Biochemist: An arginine sits on a loop of our target, a DUF1652 domain-containing protein from Gammaproteobacteria, at a site otherwise rich in acidic residues. The binder is a nanobody, numbered sequentially rather than by an antibody scheme.

Target: MPKDLSAQEAAGIIESAFVPLRCVAEPWDNDYRIRFRIFDSNDKPMLRMDAVLRPTFQDAKSLEFLLNQVRGRVARKGIELAPWSLPSRPDPAAA

Starting nanobody: EVQLVESGGGVVQPGGSLRLSCVASRIIVSLHNMAWYRQTPGNQRDWLATITSPGLLFYADSVKGRFTVSRDNAKNTVYLQMNSLRPEDTALYYCRDLKNNYWGQGTLVTVSS

Structure prediction before any mutation:
Amino acid sequence: MPKDLSAQEAAGIIESAFVPLRCVAEPWDNDYRIRFRIFDSNDKPMLRMDAVLRPTFQDAKSLEFLLNQVRGRVARKGIELAPWSLPSRPDPAAA
Amino acid sequence: EVQLVESGGGVVQPGGSLRLSCVASRIIVSLHNMAWYRQTPGNQRDWLATITSPGLLFYADSVKGRFTVSRDNAKNTVYLQMNSLRPEDTALYYCRDLKNNYWGQGTLVTVSS
Repeated sequence: MPKDLSAQEAAGIIESAFVPLRCVAEPWDNDYRIRFRIFDSNDKPMLRMDAVLRPTFQDAKSLEFLLNQVRGRVARKGIELAPWSLPSRPDPAAA
Repeated sequence: EVQLVESGGGVVQPGGSLRLSCVASRIIVSLHNMAWYRQTPGNQRDWLATITSPGLLFYADSVKGRFTVSRDNAKNTVYLQMNSLRPEDTALYYCRDLKNNYWGQGTLVTVSS
């Protein structure tokens, strides 16, 4: 994947990584940071990340590694998450 | 408040197809992650598919290859195209705005001979 994910693309990817749980991710600090919050099945906040920095979220491999770590933390709280991997890009050559 | 209205449910034979629609108001669907879920009696709602604000698509393994989520921004509508339907796809189908945590009323899909 290209290394230049936009903050909006990265936020959307973050929000998808914790299905079936709801996750809300928002860019801030002029798109240099993303914060996100994960909610449990009762829609109560269960995990918060205040700042994922652009060097991390703009690089797909770094973002995937971070999200797999966070998924592990969620799973250790007793939550079963749907299988997830970084989605295929709309780059047809990589498909 | 956000309003989501699902439609397109009905009775279909196994192997058939249906397209569900989720018309939204008070949000712009292209700016939110939107998802489809389904529910059978006595069970929790199961996630099926998500379309993110940038247009990335995600699917549950149980529907991957058969279901396609899409949207039409001019109509502020999210779609779920369901192909190769099976009796186990019988359920009440819901659209959800993940940013604001709003659900539609649901549309019933019945797959039977």

How do they meet?

Structural biologist: Every structure and outcome here is computed from a predicted interface, not measured. That arginine, target Arg22, faces the binder's CDR3 loop. CDR2 lies along the target helix bearing Glu9, Ile13 and Ser16, while framework Trp47 rests on target Val19.

Biochemist: In the first round, what are K99N and N101D likely to do to binding?

Structural biologist: Likely diminish it. Binder Lys99 has a salt bridge to target Glu15 and a hydrogen bond to the Ala25 backbone, while binder Asn101 touches target Arg22 and hydrogen-bonds to Asp43. The variant cannot be placed reliably. A more negative loop may suit these acidic neighbours poorly, though neither edit is isolated.

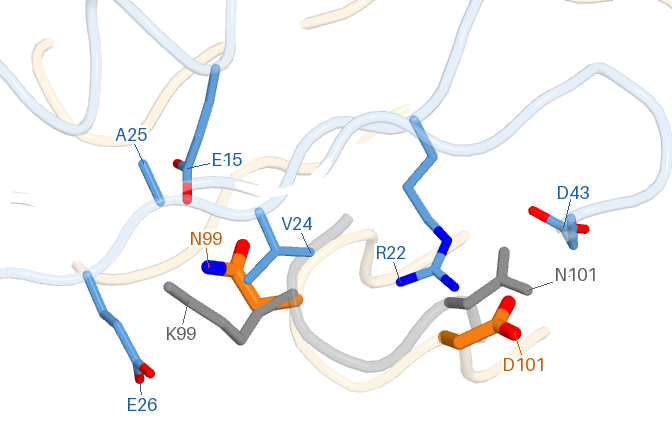
K99N and N101D near target Glu15, Arg22 and Asp43, with old side chains gray, new ones orange and target residues blue. Here and below, any dashes link polar atoms that lie close in one sampled model; the text counts only contacts that most of the models share.

Biochemist: Is binding better after F58S, or not?

Structural biologist: Not. It's predicted to be far worse. Binder Phe58 lies against target Ser16 and Pro87, and with serine no convincing arrangement emerges. The ring seems to help seat this starting design.

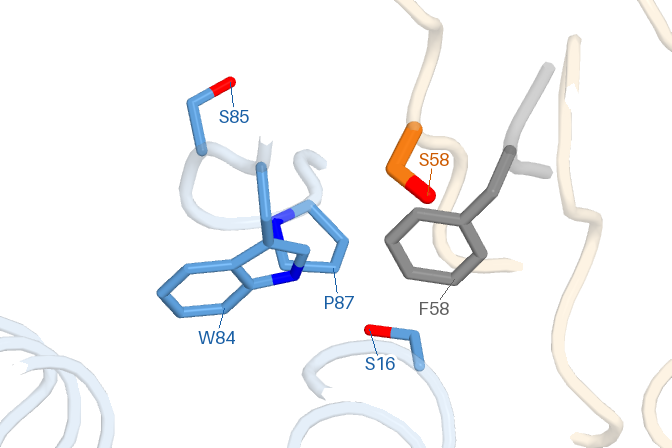
F58S beside target Ser16, Trp84 and Pro87.

Biochemist: Would F58Y likely compromise the binder's hold?

Structural biologist: Unlikely; the hold probably stays about the same. Tyrosine meets target Val19 and Trp84 instead of Ser16 and Pro87, apparently a fair trade for a similar ring.

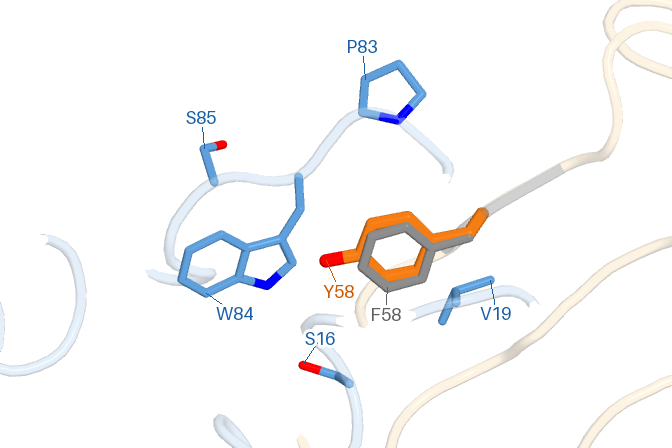
F58Y near target Ser16, Val19 and Trp84, with the old binder laid onto the new pose.

Biochemist: Claim: the P54E, F58W variant and the current lead bind about equally. True or false?

Structural biologist: False; the variant is predicted to bind far worse. Binder Pro54 rests against target Glu9, so glutamate there could be repelled, and tryptophan may be too bulky for Phe58's place by target Ser16 and Pro87. Without a dependable pose, both ideas remain guesses.

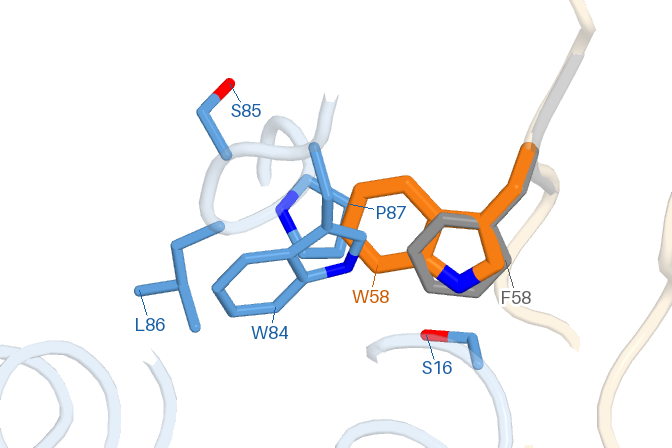
F58W near target Ser16, Trp84 and Pro87, with the variant laid onto the earlier design's pose.

Biochemist: After N33A and L56I, how well does this binder bind?

Structural biologist: Probably better than before, and this becomes the current lead. Binder position 33 only grazes the target either way. Ile56 keeps leucine's contacts with target Ile13 and Pro87 and adds Gly12 and Pro90. The binder shifts, bringing its Pro54 against target Gln8, while its Lys99 loses both the salt bridge and the hydrogen bond. Improved packing may outweigh those losses.

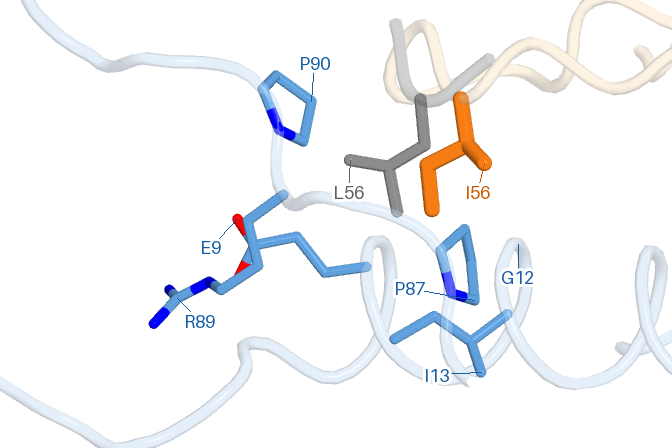
L56I among target Gly12, Ile13, Pro87 and Pro90.

Biochemist: What are S53Y and F58S together likely to do to binding?

Structural biologist: Likely enhance it greatly, and both are kept. Binder Ser53 hardly reaches target Gln8, whereas tyrosine lies across Gln8 and Glu9. Binder Phe58, by now against target Glu15, Ser16 and Val19, gives way to a serine touching only Val19. Binder Thr52 then settles against target Glu15 and Ser16 and hydrogen-bonds to the Gly12 backbone. Removing the ring may let CDR2 approach the helix. Since F58S alone fares badly in the starting design, its effect seems to depend on the surrounding edits.

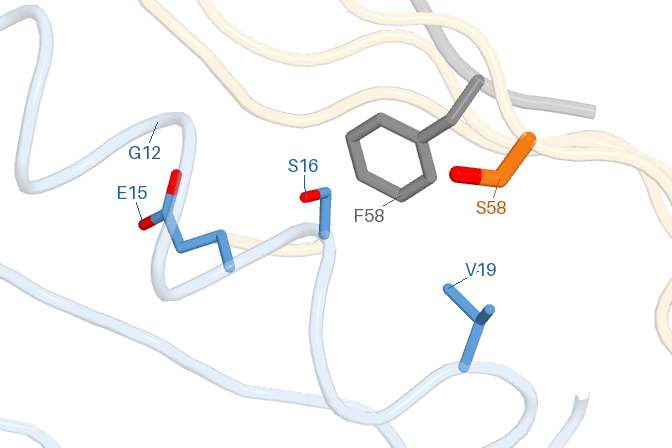
F58S near target Gly12, Glu15, Ser16 and Val19.

Biochemist: Is binding better after G55K, or not?

Structural biologist: Not better; predicted to be about unchanged, so glycine stays. Binder Gly55 skims target Pro90, Asp91 and Ala94, and lysine finds no lasting partner, perhaps remaining in solvent.

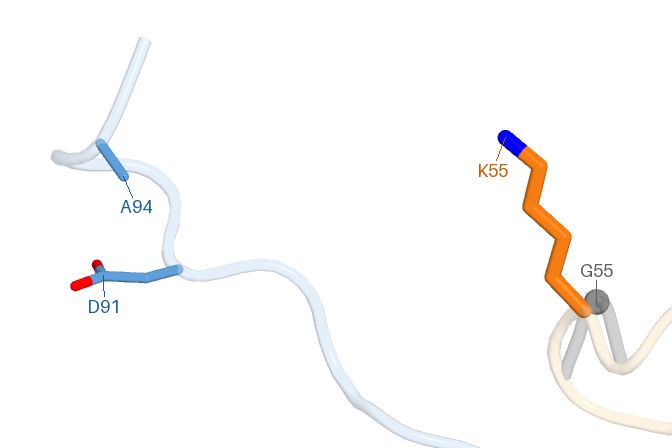
G55K with target Asp91 and Ala94.

Biochemist: Would I56L likely compromise the hold?

Structural biologist: Yes, likely compromising it, so isoleucine stays. Both side chains contact target Ile13 and Pro87, and leucine even adds Pro90, so the contacts don't explain the loss. Isoleucine's branching near the backbone may simply fit this loop better.

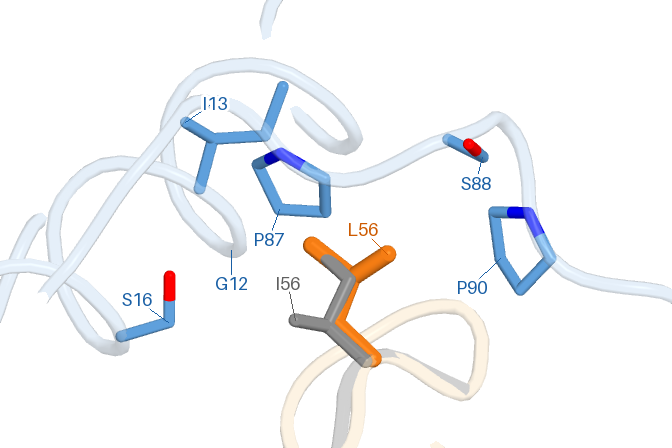
I56L beside target Ile13, Pro87 and Pro90.

Biochemist: Claim: with T52I and S58F, the variant binds about as well as the current lead. True or false?

Structural biologist: False; its modelled binding is far worse. Isoleucine keeps threonine's contacts with target Gly12, Glu15 and Ser16, but it has no hydroxyl, and the bond to the Gly12 backbone disappears. Binder Phe58 reaches beyond target Val19 to Ser16 and Trp84. The lost bond, the added bulk or both could be responsible.

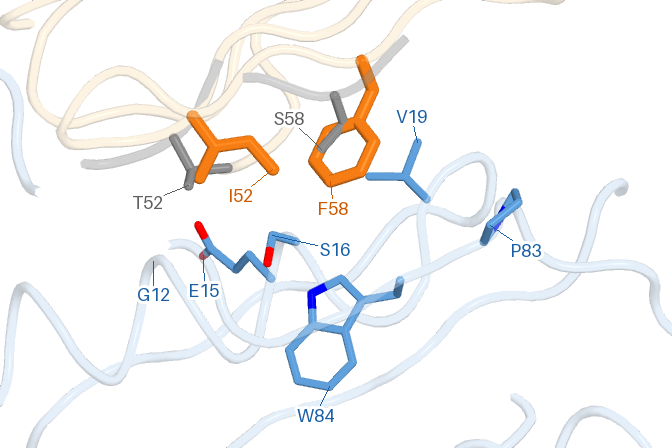
T52I and S58F near target Gly12, Ser16, Val19 and Trp84.

Biochemist: After S58Y alone, how well does it bind?

Structural biologist: Probably far less well than before. Where serine touches just target Val19, tyrosine adds hydrogen bonds to Ser16 and Trp84, and binder Lys99 regains its salt bridge to target Glu15. But the binder moves, and its Thr52 loses the backbone bond and its contacts with target Gly12 and Glu15. The ring appears to gain its own contacts at the expense of more valuable ones.

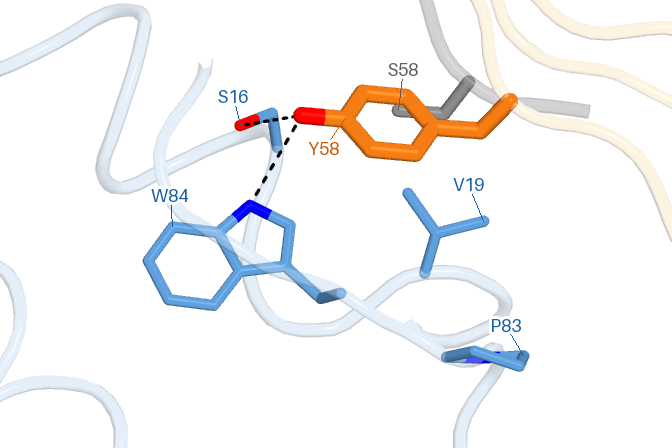
S58Y beside target Ser16, Val19 and Trp84.

Biochemist: What are T52W and S58L likely to do to binding?

Structural biologist: Likely diminish it sharply. Tryptophan spreads over target Glu15, Ser16 and Val19 but gives up the Gly12 bond, while leucine, like serine, touches Val19. The pose changes, and binder Trp47 leaves target Pro20. Crowding against the helix is a plausible cause.

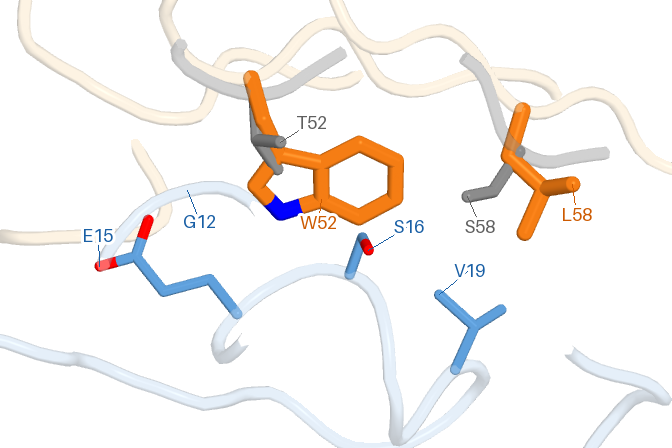
T52W and S58L near target Gly12, Glu15, Ser16 and Val19.

Biochemist: Is binding better after T52Y and P54Y, or not?

Structural biologist: Not. It's expected to be much worse. Binder position 54 exchanges its contact with target Pro90 for a hydrogen bond to Glu9. However, binder Tyr52 keeps only target Glu15 and Ser16, and binder Ser58 parts from target Val19. Again the Gly12 bond is missing, though a paired edit cannot establish that as the cause.

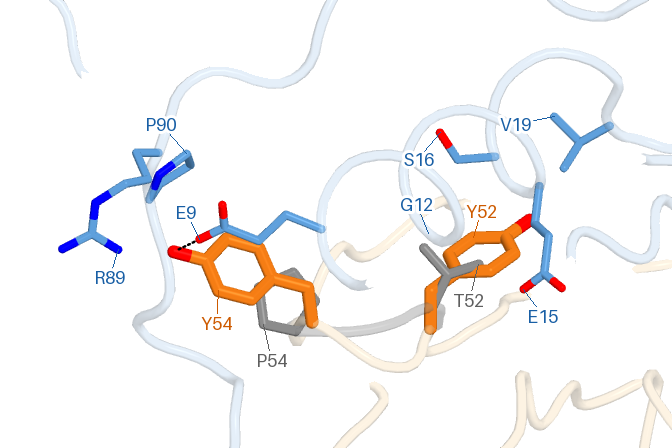
T52Y and P54Y near target Glu9, Gly12, Glu15 and Pro90.

Biochemist: Would N101R likely compromise the hold?

Structural biologist: Yes, it would probably loosen. Binder Asn101 nestles against target Arg22 and hydrogen-bonds to Asp43. Arginine forms no salt bridge with that aspartate and only brushes Arg22, perhaps because it is too long and carries the same charge.

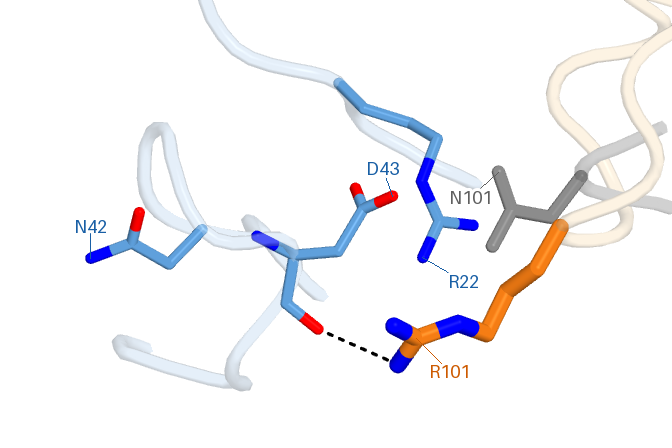
N101R beside target Arg22, Asn42 and Asp43.

Biochemist: Claim: the V29I variant and the current lead bind about equally. True or false?

Structural biologist: False; the variant is predicted to bind better and becomes the current lead. Neither side chain at this CDR1 position stays in contact with the target. Elsewhere, binder Pro54 gains contact with target Glu9, and binder Lys99 forms a salt bridge with target Glu26. The effect is presumably indirect, through how the loops sit.

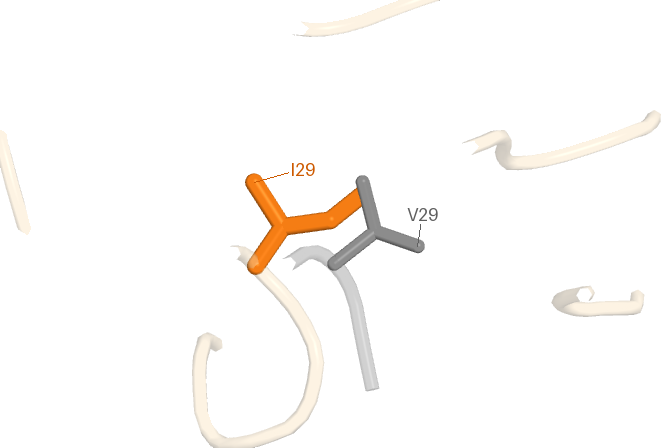
V29I, with no target residue close enough to be drawn.

Biochemist: After S58M and K99W, how well does it bind?

Structural biologist: Probably much less well. Methionine extends past target Val19 to Ser16 and Trp84. Tryptophan lies on target Val24, Ala25 and Glu26 but cannot replace lysine's salt bridge. Binder Ala33 and Pro54 also lose their helix contacts. Either bulk at 58 or lost charge at 99 could account for this round.

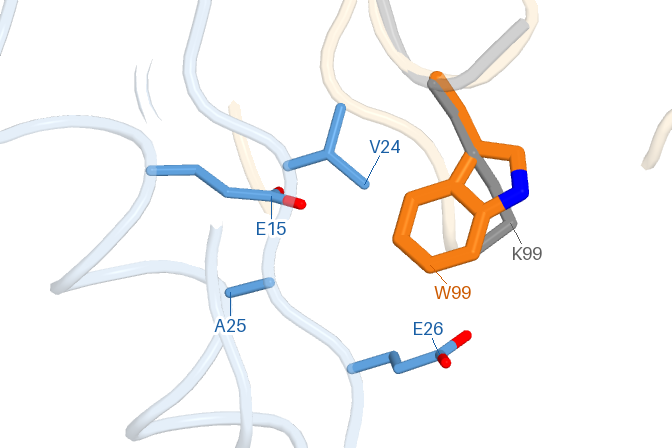
K99W near target Glu15, Val24, Ala25 and Glu26.

Biochemist: What are Y53I and L98F likely to do to binding?

Structural biologist: Likely diminish it greatly. Isoleucine retains target Gln8 but not Glu9. Phenylalanine keeps leucine's backbone hydrogen bond to target Arg22 and adds Val19. The binder repositions, gaining framework contacts with target Pro20 and Ala82, while its Thr52 loses target Glu15 and the Gly12 bond. Either edit might be unseating CDR2.

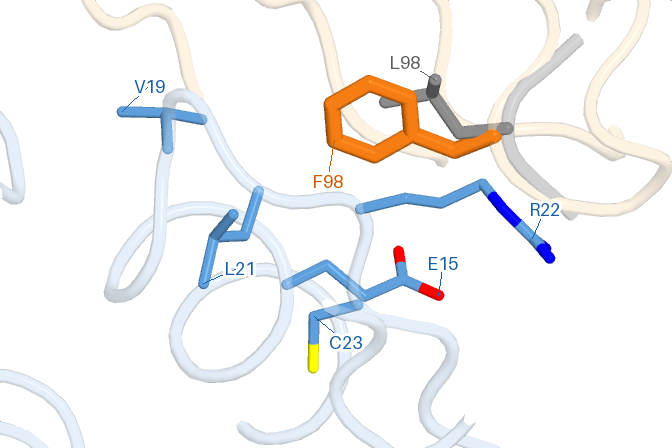
L98F near target Glu15, Val19 and Arg22.

Biochemist: Which design comes out best overall?

Structural biologist: The one carrying V29I, N33A, S53Y, L56I and F58S. It is predicted to bind far better than the start, with a confidently modelled interface.

Final nanobody: EVQLVESGGGVVQPGGSLRLSCVASRIIISLHAMAWYRQTPGNQRDWLATITYPGILSYADSVKGRFTVSRDNAKNTVYLQMNSLRPEDTALYYCRDLKNNYWGQGTLVTVSS

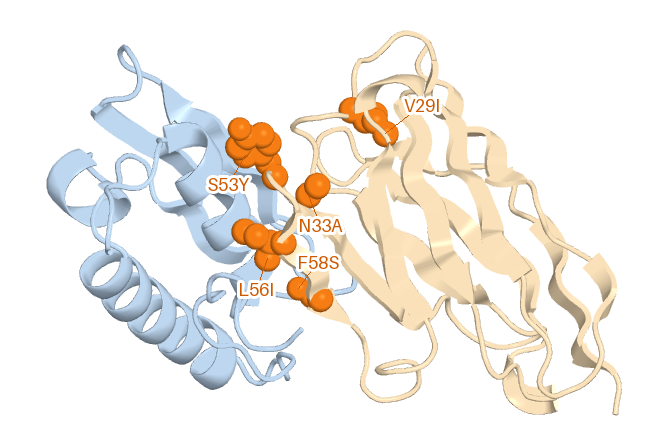
The whole final complex, with the target pale blue, the binder pale orange and side chains that differ from the start as orange spheres.

Biochemist: So what does this target want from a binder?

Structural biologist: The predictions favor a CDR2 fitted closely to the helix. That means a small hydroxyl-bearing Thr52 bonded to the target Gly12 backbone, an aromatic Tyr53 over target Gln8 and Glu9, and a branched, hydrophobic Ile56 against target Ile13 and Pro87, though the case for 52 and 53 rests on paired edits. In this arrangement they favor a small Ser58, which joins binder Trp47 and Thr50 around target Val19, and isoleucine at 29, away from the interface.

In CDR3 they favor keeping Leu98 and a neutral, polar Asn101 against target Arg22, with binder Lys99 paired to target Glu26 and binder Arg96 to target Asp43. They disfavor arginine at 101, leucine at 56 and, once CDR2 is seated this way, larger side chains at 52 or 58, even when these make new contacts of their own.